Student: The target is the hemerythrin HHE cation binding domain-containing protein from Moraxellaceae.

Target sequence: MNLIEALNQSHKNIRSLGEKLANCADTEQQLALFAELWQQFFLHEHAEEQIAFQLMVKKDISNQQFTDKTLQYAVDEHHYFEQFVENIALMPPNRPECYKLMQELVLQLDSHMKHEEAYIFPRLTEQLNDEQNERLTAQYLHALKLK

Starting minibinder: MRRRFDDRFDFFILFDEFLRFLRRLTRRALRTIRGGNDEEVSNAAWALAFIGRMASNANDELAEEILRFIDDAISDNDDIERALRRFLRRLRRR

A model of the two together, with the target as the first chain:
């Protein structure tokens, strides 16, 4: 497994949890699925920034302004999602609005991940040699487990 | 050979970022208990359970750190502490 495959697998796992959440009527199970979803996305977003985005900032000298803006947009969205989750967590979970906002976040996460897949991951692919790819993949997978 | 720091990124930063997020959310949850009525306590307890689930899903050490933080943060009001601990014990058994 290489770094791009690992990043895409994280996106796939998040989408799978979102689908389970959309098909779940039990409030306690909705909270458990949402907790798992956000824990996984939080670690993914921070590992992605430290490992993938830091590499791209250092290596994409010829189009630095485009790279900086694209990565900053993704980082700004990560911060927005954190605030969104905090607001959901403080809402009474038995209210329909809580579940509706969980699903809204899932839709926004999907849109965010599609943007990364379209505009960030192809550029990251261009900048990795085999040795870097192997090393950074191991670091990323390790970070997802906090171990 | 023991593992030291073969990885180049700072793993401790990710642990700290998540712990900081969880601590911030804990403080916000407890601040919603203004009058201490049953609804406010229940809503805060649900938020604390959510925090605990995320921490436990991620890492046992993180879970211990956040539980200690919660214990410290609720110890100042005996009635609210008792209500929250009772509710949290019920949630943990599930």
């Amino acid at each position: 497994m290489n770094l791009i495959e690992a990043l895409n697998q994280s996106h796939k796992n998040i989408r799978s949890l979102g689908e389970k959440l959309a098909n779940c009527a039990d409030t306690e199970q909705q909270l458990a699925l949402f907790a798992e979803l956000w824990q996984q996305f939080f670690l993914h977003e921070h590992a992605e920034e430290q490992i993938a985005f830091q590499l791209m900032v250092k290596k994409d000298i010829s189009n630095q302004q485009f790279t900086d803006k694209t990565l900053q947009y993704a980082v700004d969205e990560h911060h927005y999602f954190e605030q969104f989750v905090e607001n959901i967590a403080l809402m009474p979970p038995n209210r329909p609005e809580c579940y509706k906002l969980m699903q809204e976040l899932v839709l926004q996460l999907d849109s965010h991940m599609k943007h990364e897949e379209a505009y960030i991951f192809p550029r990251l692919t261009e900048q990795l040699n085999d040795e870097q790819n192997e090393r950074l993949t191991a670091q990323y997978l390790h970070a997802l487990k906090l171990k | 050979m023991r593992r030291r720091f073969d990885d180049r990124f700072d793993f401790f930063i990710l642990f700290d970022e998540f712990l900081r997020f969880l601590r911030r959310l804990t403080r916000r949850a407890l601040r919603t208990i203004r009058g201490g009525n049953d609804e406010e306590v229940s809503n805060a307890a649900w938020a604390l359970a959510f925090i605990g689930r995320m921490a436990s899903n991620a890492n046992d050490e993180l879970a211990e750190e956040i539980l200690r933080f919660i214990d410290d943060a609720i110890s100042d009001n005996d009635d609210i502490e008792r209500a929250l601990r009772r509710f949290l014990r019920r949630l943990r058994r599930r």

Tutor: All the structures and outcomes we discuss are computed predictions, plausible but not verified by measurement.

Student: The first round is D10H, E17Q and N43T, written D10->H/E17->Q/N43->T. Binder D10 grazes target Q50, E17 lies against target F42 and H46, and N43 meets target P92. How would this change the interaction?

Tutor: It likely wouldn't, by the prediction, so the starting design remains the parent. Q17 adds hydrogen bonds to target H46 and Q50, H10 rests on target Q50, I51 and Q139, and T43 moves to target L90 and M91. The new contacts bring no clear net benefit.

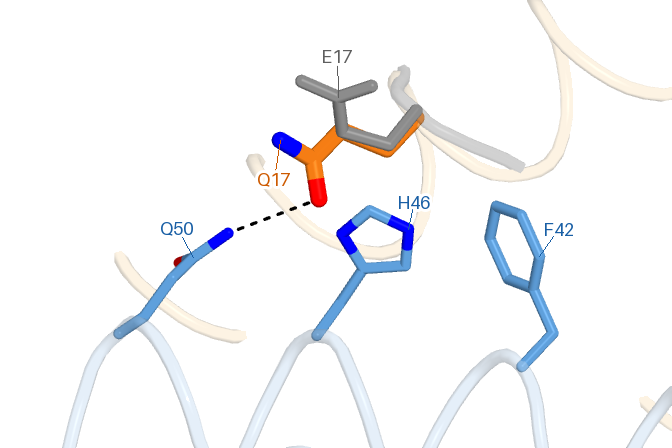
E17->Q with target F42, H46 and Q50, showing the old side chain in gray, the new in orange and target residues in blue. Each close-up shows one of several predicted models, with close polar atoms joined by dashes; the discussion ignores those that don't recur across predictions.

Student: Binder F11 touches target L146 and K147, F21 sits against target W38, F42, E82 and E86, and M54 covers target A35, W38 and Q39. Is F11->D/F21->R/M54->L neutral for binding?

Tutor: No, it's predicted to be detrimental. R21 forms a salt bridge with target E82 but leaves W38 and E86. D11 gives up target L146 and hydrogen-bonds to H142, while L54 keeps the same partners. The polar gains may not repay the lost hydrophobic packing.

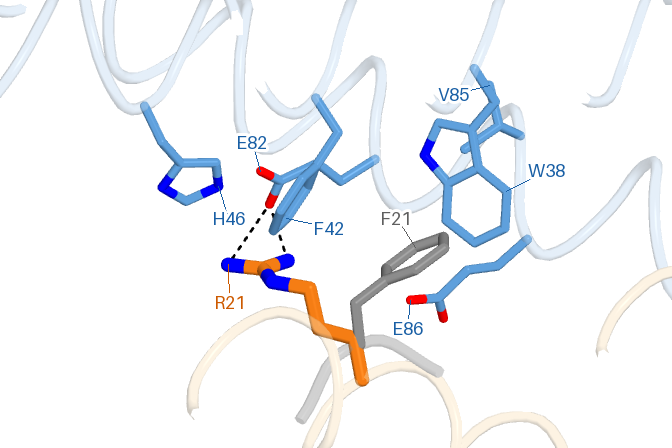
F21->R with target W38, F42, E82 and E86.

Student: Binder F15 skims target L146, F21 faces target W38 and F42, and N43 touches target P92. Does F15->Q/F21->W/N43->Y weaken or strengthen the grip?

Tutor: It weakens the modelled grip. Q15 rests on target L146, Y43 stays on target P92, and W21 keeps both aromatic partners while hydrogen-bonding to target E86. Binder E17 loses target F42, perhaps displaced by the larger ring, but the contacts offer no clear explanation.

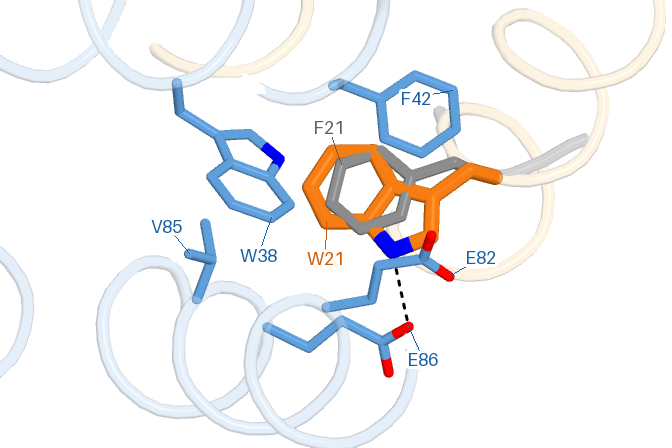
F21->W with target W38, F42, V85 and E86.

Student: Binder A47 lightly touches target A89 and L90, R53 lies on target A32 and A35, and L62 just reaches target L146. Is A47->G/R53->F/L62->P harmful or helpful?

Tutor: Very harmful, in the prediction. G47 makes a backbone hydrogen bond with target A89 and F53 keeps its partners, but the binder shifts, and its N59 loses a hydrogen bond to the backbone of target L146. Glycine and proline both tend to destabilize helices, so placing them in the second and third helices may disturb the fold.

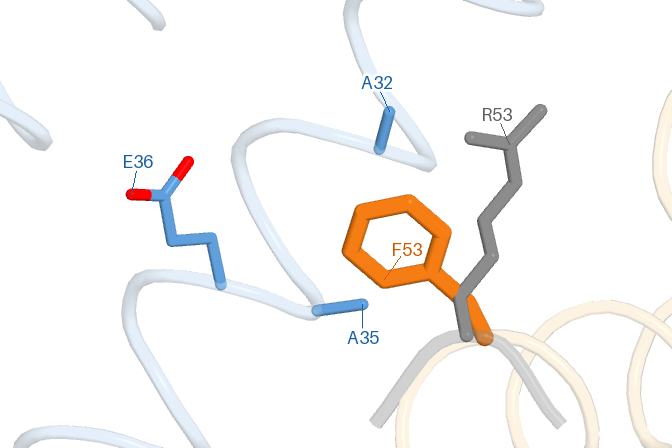
R53->F with target A32, A35 and E36.

Student: Binder E17 contacts target F42 and H46, N43 contacts target P92, and M54 spans target A35, W38 and Q39. Would E17->Q/N43->T/M54->T be a step backward?

Tutor: No, a predicted step forward, and this becomes the parent. Q17 hydrogen-bonds to target H46, T43 touches target L90 and P92, and T54 keeps only target Q39. Binder L14 and F15 also settle onto target L146. The first round shared two of these changes, so the difference probably comes from T54, from retaining D10, or both.

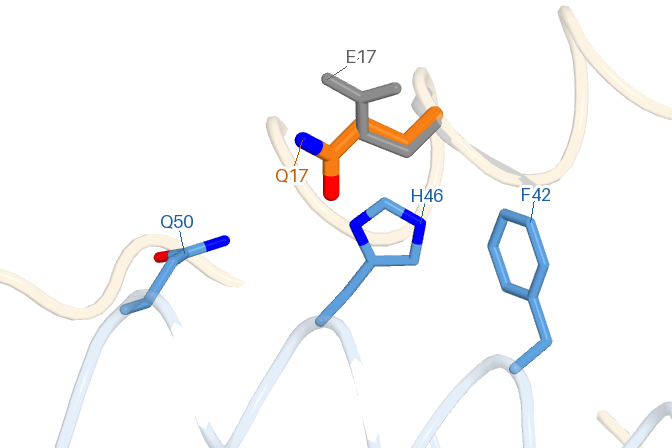
E17->Q with target F42, H46 and Q50.

Student: In this parent, R8 grazes target Q50, F21 still meets target W38, F42, E82 and E86, and E61 has no lasting contact. How would R8->D/F21->L/E61->D change the interaction?

Tutor: It would be expected to weaken it. D8 gains a salt bridge with target R135 and D61 stays free of the target, but L21 retains only target F42 and E82. Leucine may cover this patch less well than a flat ring does.

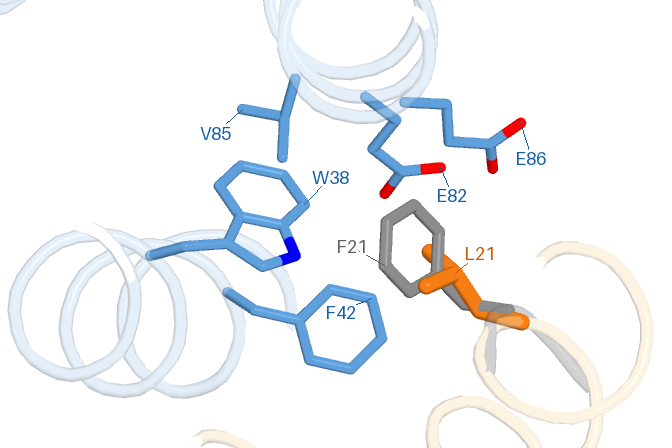
F21->L with target W38, F42, E82 and E86.

Student: Binder I13 only brushes target Q50, and N37 and L91 make no consistent contact. Is I13->A/N37->T/L91->V neutral?

Tutor: Yes, neutral as modelled, so the parent stays. None of the new residues engages the target, which suggests the old side chains contribute little here.

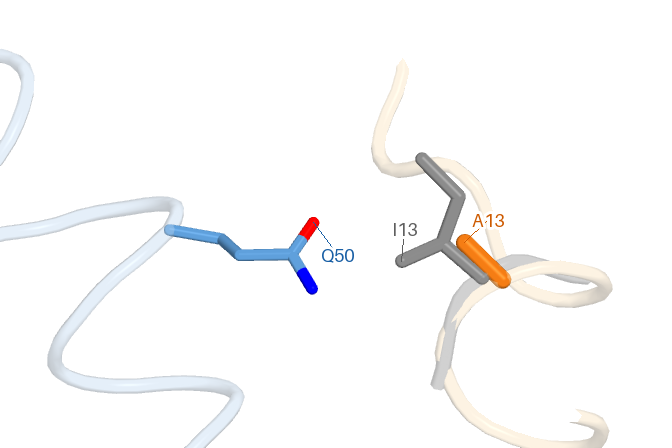
I13->A with target Q50.

Student: Binder D10 has a backbone hydrogen bond with target Q50, F21 lies against target W38 and F42, and A29 skims target L90. Does D10->A/F21->K/A29->E loosen or tighten the grip?

Tutor: It's predicted to loosen it greatly. The binder can no longer be placed reliably, so there are no new contacts to interpret. Losing the ring at 21 is a plausible cause, though either of the other changes could contribute.

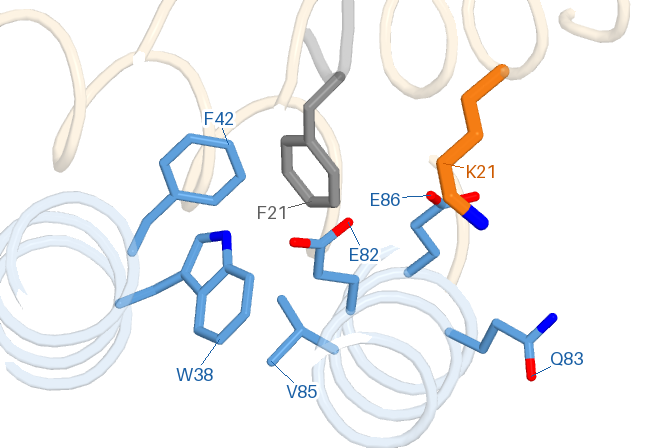
F21->K laid onto the parent's pose, with target W38, F42, E82 and E86.

Student: Binder F15 rests on target L146, F18 on target Q39, F42 and L43, and R53 on target L31, A32 and A35. Is F15->L/F18->R/R53->K harmful or helpful?

Tutor: Strongly harmful to the computed complex. R18 loses target L43, L15 hardly reaches target L146, and K53 loses target A35. Binder T54 and A58 also leave target Q39. I suspect the charge introduced at 18, against a largely hydrophobic surface, but this round doesn't isolate it.

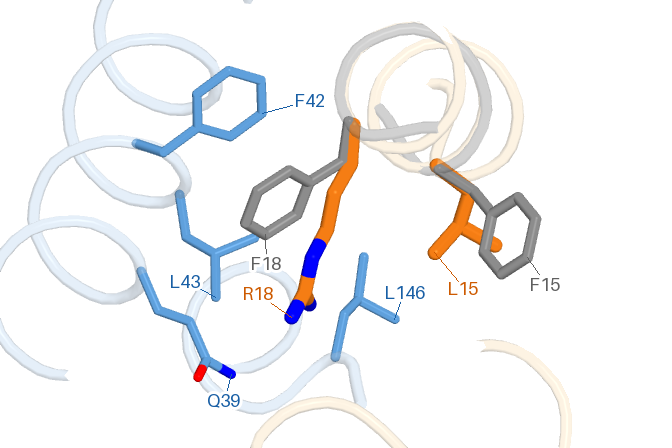
F18->R and F15->L with target Q39, F42, L43 and L146.

Student: Binder R8 brushes target Q50, and F11 touches target H142. Binder R28 has a salt bridge to target E86, a hydrogen bond to N87 and contact with L90. Would R8->A/F11->I/R28->A be a step backward?

Tutor: No, the prediction is more like standing still. A8 meets target Q54, I11 covers target H142, A143 and L146, and A28 keeps only target L90. Either the polar contacts of R28 are dispensable, or the other changes offset their loss.

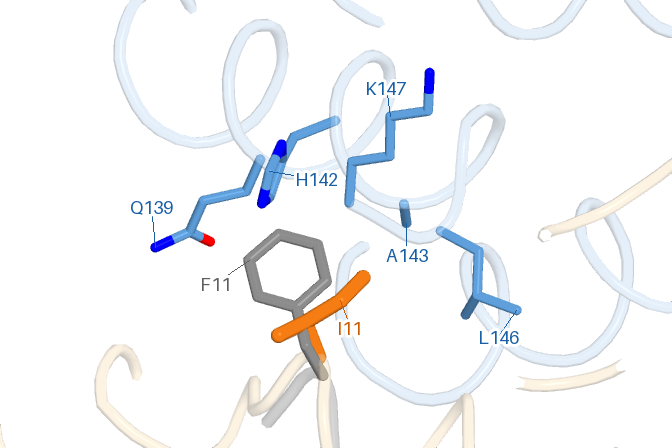
F11->I with target H142, A143 and L146.

Student: Binder D10 has its backbone hydrogen bond with target Q50, W46 lies on target L31 and P93, and F50 nestles among target L31, F34, A35, W38, V85 and A89. How would D10->Y/W46->L/F50->Y change the interaction?

Tutor: It would sharply weaken predicted binding. Y10 rests on target Q50, I51 and Q139, but L46 and Y50 both lose target L31, and Y50 also leaves target W38 and V85. Leucine may be too small at 46, and a hydroxyl may suit the nonpolar surroundings of 50 poorly.

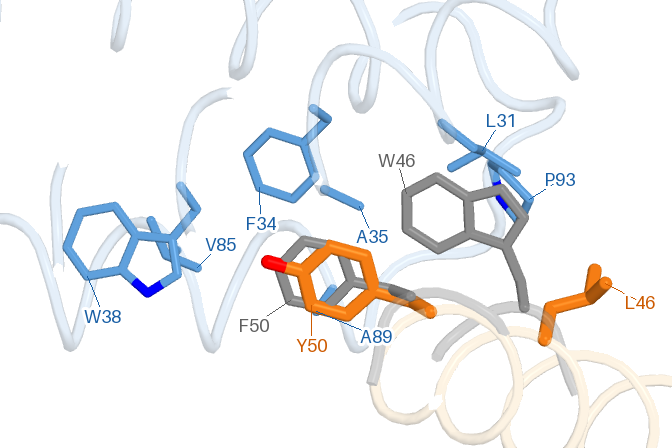
F50->Y and W46->L with target L31, F34, W38, A89 and P93.

Student: Binder F15 touches target L146, R28 engages target E86, N87 and L90, and A49 grazes target L31. Is F15->H/R28->K/A49->E neutral for binding?

Tutor: Yes, it's computed to be about neutral. H15 stays on target L146, and K28 keeps target L90 and the E86 salt bridge. E49 leans on target L31 but approaches the negative target E28, so packing and repulsion may cancel.

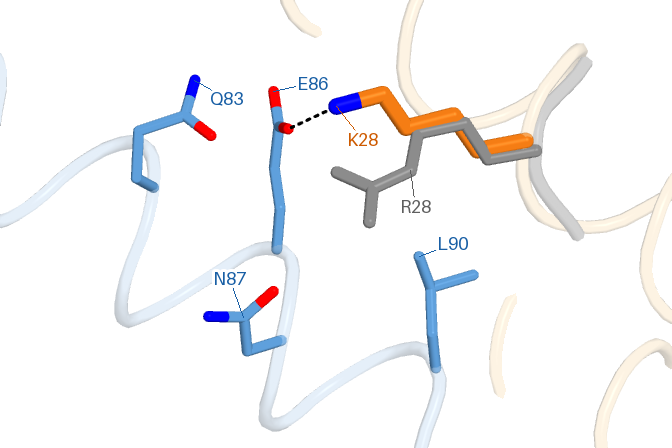
R28->K with target E86, N87 and L90.

Student: Binder R8 and I13 both skim target Q50, and A49 just reaches target L31. Does R8->A/I13->T/A49->T weaken or strengthen the grip?

Tutor: Neither, the predicted grip is essentially unchanged. A8 and T13 remain marginal, T49 settles on target L31, and binder R53 slips off target A35. These peripheral positions seem tolerant.

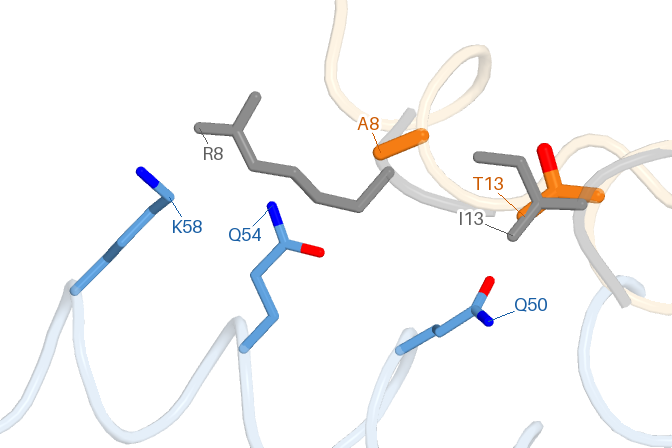
R8->A and I13->T with target Q50, Q54 and K58.

Student: Binder R3 brushes target E131, A29 grazes target L90, and W46 sits on target L31 and P93. Is R3->P/A29->Y/W46->I harmful or helpful?

Tutor: Very harmful, as predicted, with no trustworthy placement of the binder. Both rounds that shrink W46 fare badly, hinting that its broad ring matters. Yet so do both that enlarge A29, so the blame is uncertain.

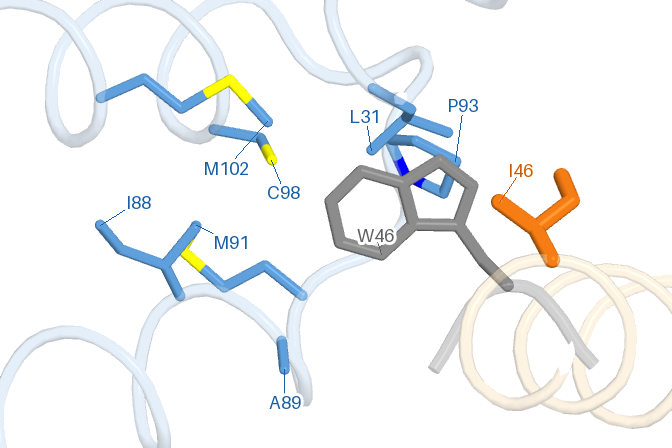
W46->I with target L31, A89, M91 and P93.

Student: Binder I13 skims target Q50, F21 meets target W38, F42, E82 and E86, and F50 contacts target L31, F34, A35, W38, V85 and A89. Would I13->A/F21->Y/F50->L be a step backward?

Tutor: No, it's a modelled step forward and becomes the parent. Y21 stays against target W38 and F42 and adds hydrogen bonds to W38 and E86. L50 keeps target L31, F34 and A89, while binder L25 and T54 gain target W38. A13 has no lasting contact and appeared in a neutral round, so the gain probably lies with the other two changes. Tyrosine may offer a ring and a polar tip without tryptophan's bulk, but its effect can't be separated from that of L50.

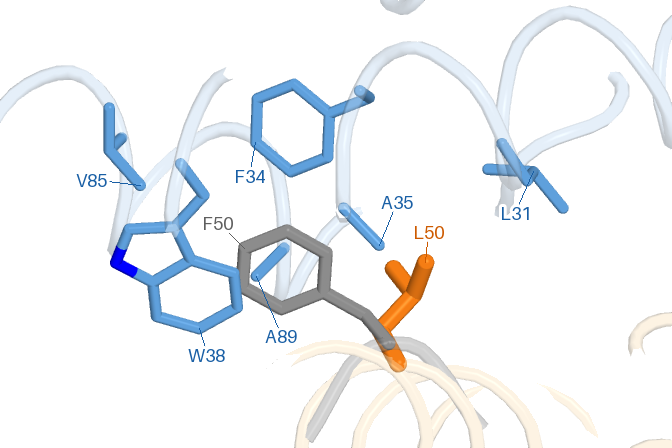
F50->L with target L31, F34, W38 and A89.

Student: Which design comes out best overall?

Tutor: This one, which carries I13->A/E17->Q/F21->Y/N43->T/F50->L/M54->T. It is predicted to bind better than the start, and its interface is modelled with confidence.

Final sequence: MRRRFDDRFDFFALFDQFLRYLRRLTRRALRTIRGGNDEEVSTAAWALALIGRTASNANDELAEEILRFIDDAISDNDDIERALRRFLRRLRRR

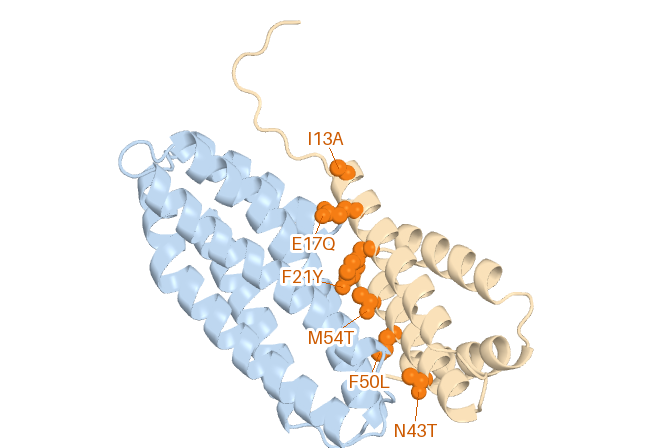
The whole final complex, with the target pale blue, the binder pale orange and side chains that differ from the start as orange spheres.

Student: So what does this target want from a binder?

Tutor: The predictions favor a hydrophobic face on the binder's first two helices, edged with polar groups, though the grouped changes make each preference an inference. On the first helix, they favor F18 against target F42 and L43, and tyrosine or phenylalanine at 21 against target W38 and F42. Binder F11, L14 and F15 cover the target stretch around A143 and L146, while Q17 hydrogen-bonds to target H46. Binder R24 and R28 pair with target E86, although R28 appears replaceable.

On the second helix, they favor the broad W46 against target L31 and P93, and nonpolar leucine or phenylalanine at 50 beside target F34 and A89. Threonine suits both 43, by target P92, and 54, by target Q39. Binder positions 8, 13 and 49 look forgiving.

They disfavor designs with a positive charge at 18 or 21, leucine or tryptophan at 21, a smaller residue at 46, tyrosine at 50, a larger residue at 29, or glycine and proline within helices. An extra salt bridge or hydrogen bond is not expected to make up for lost central packing.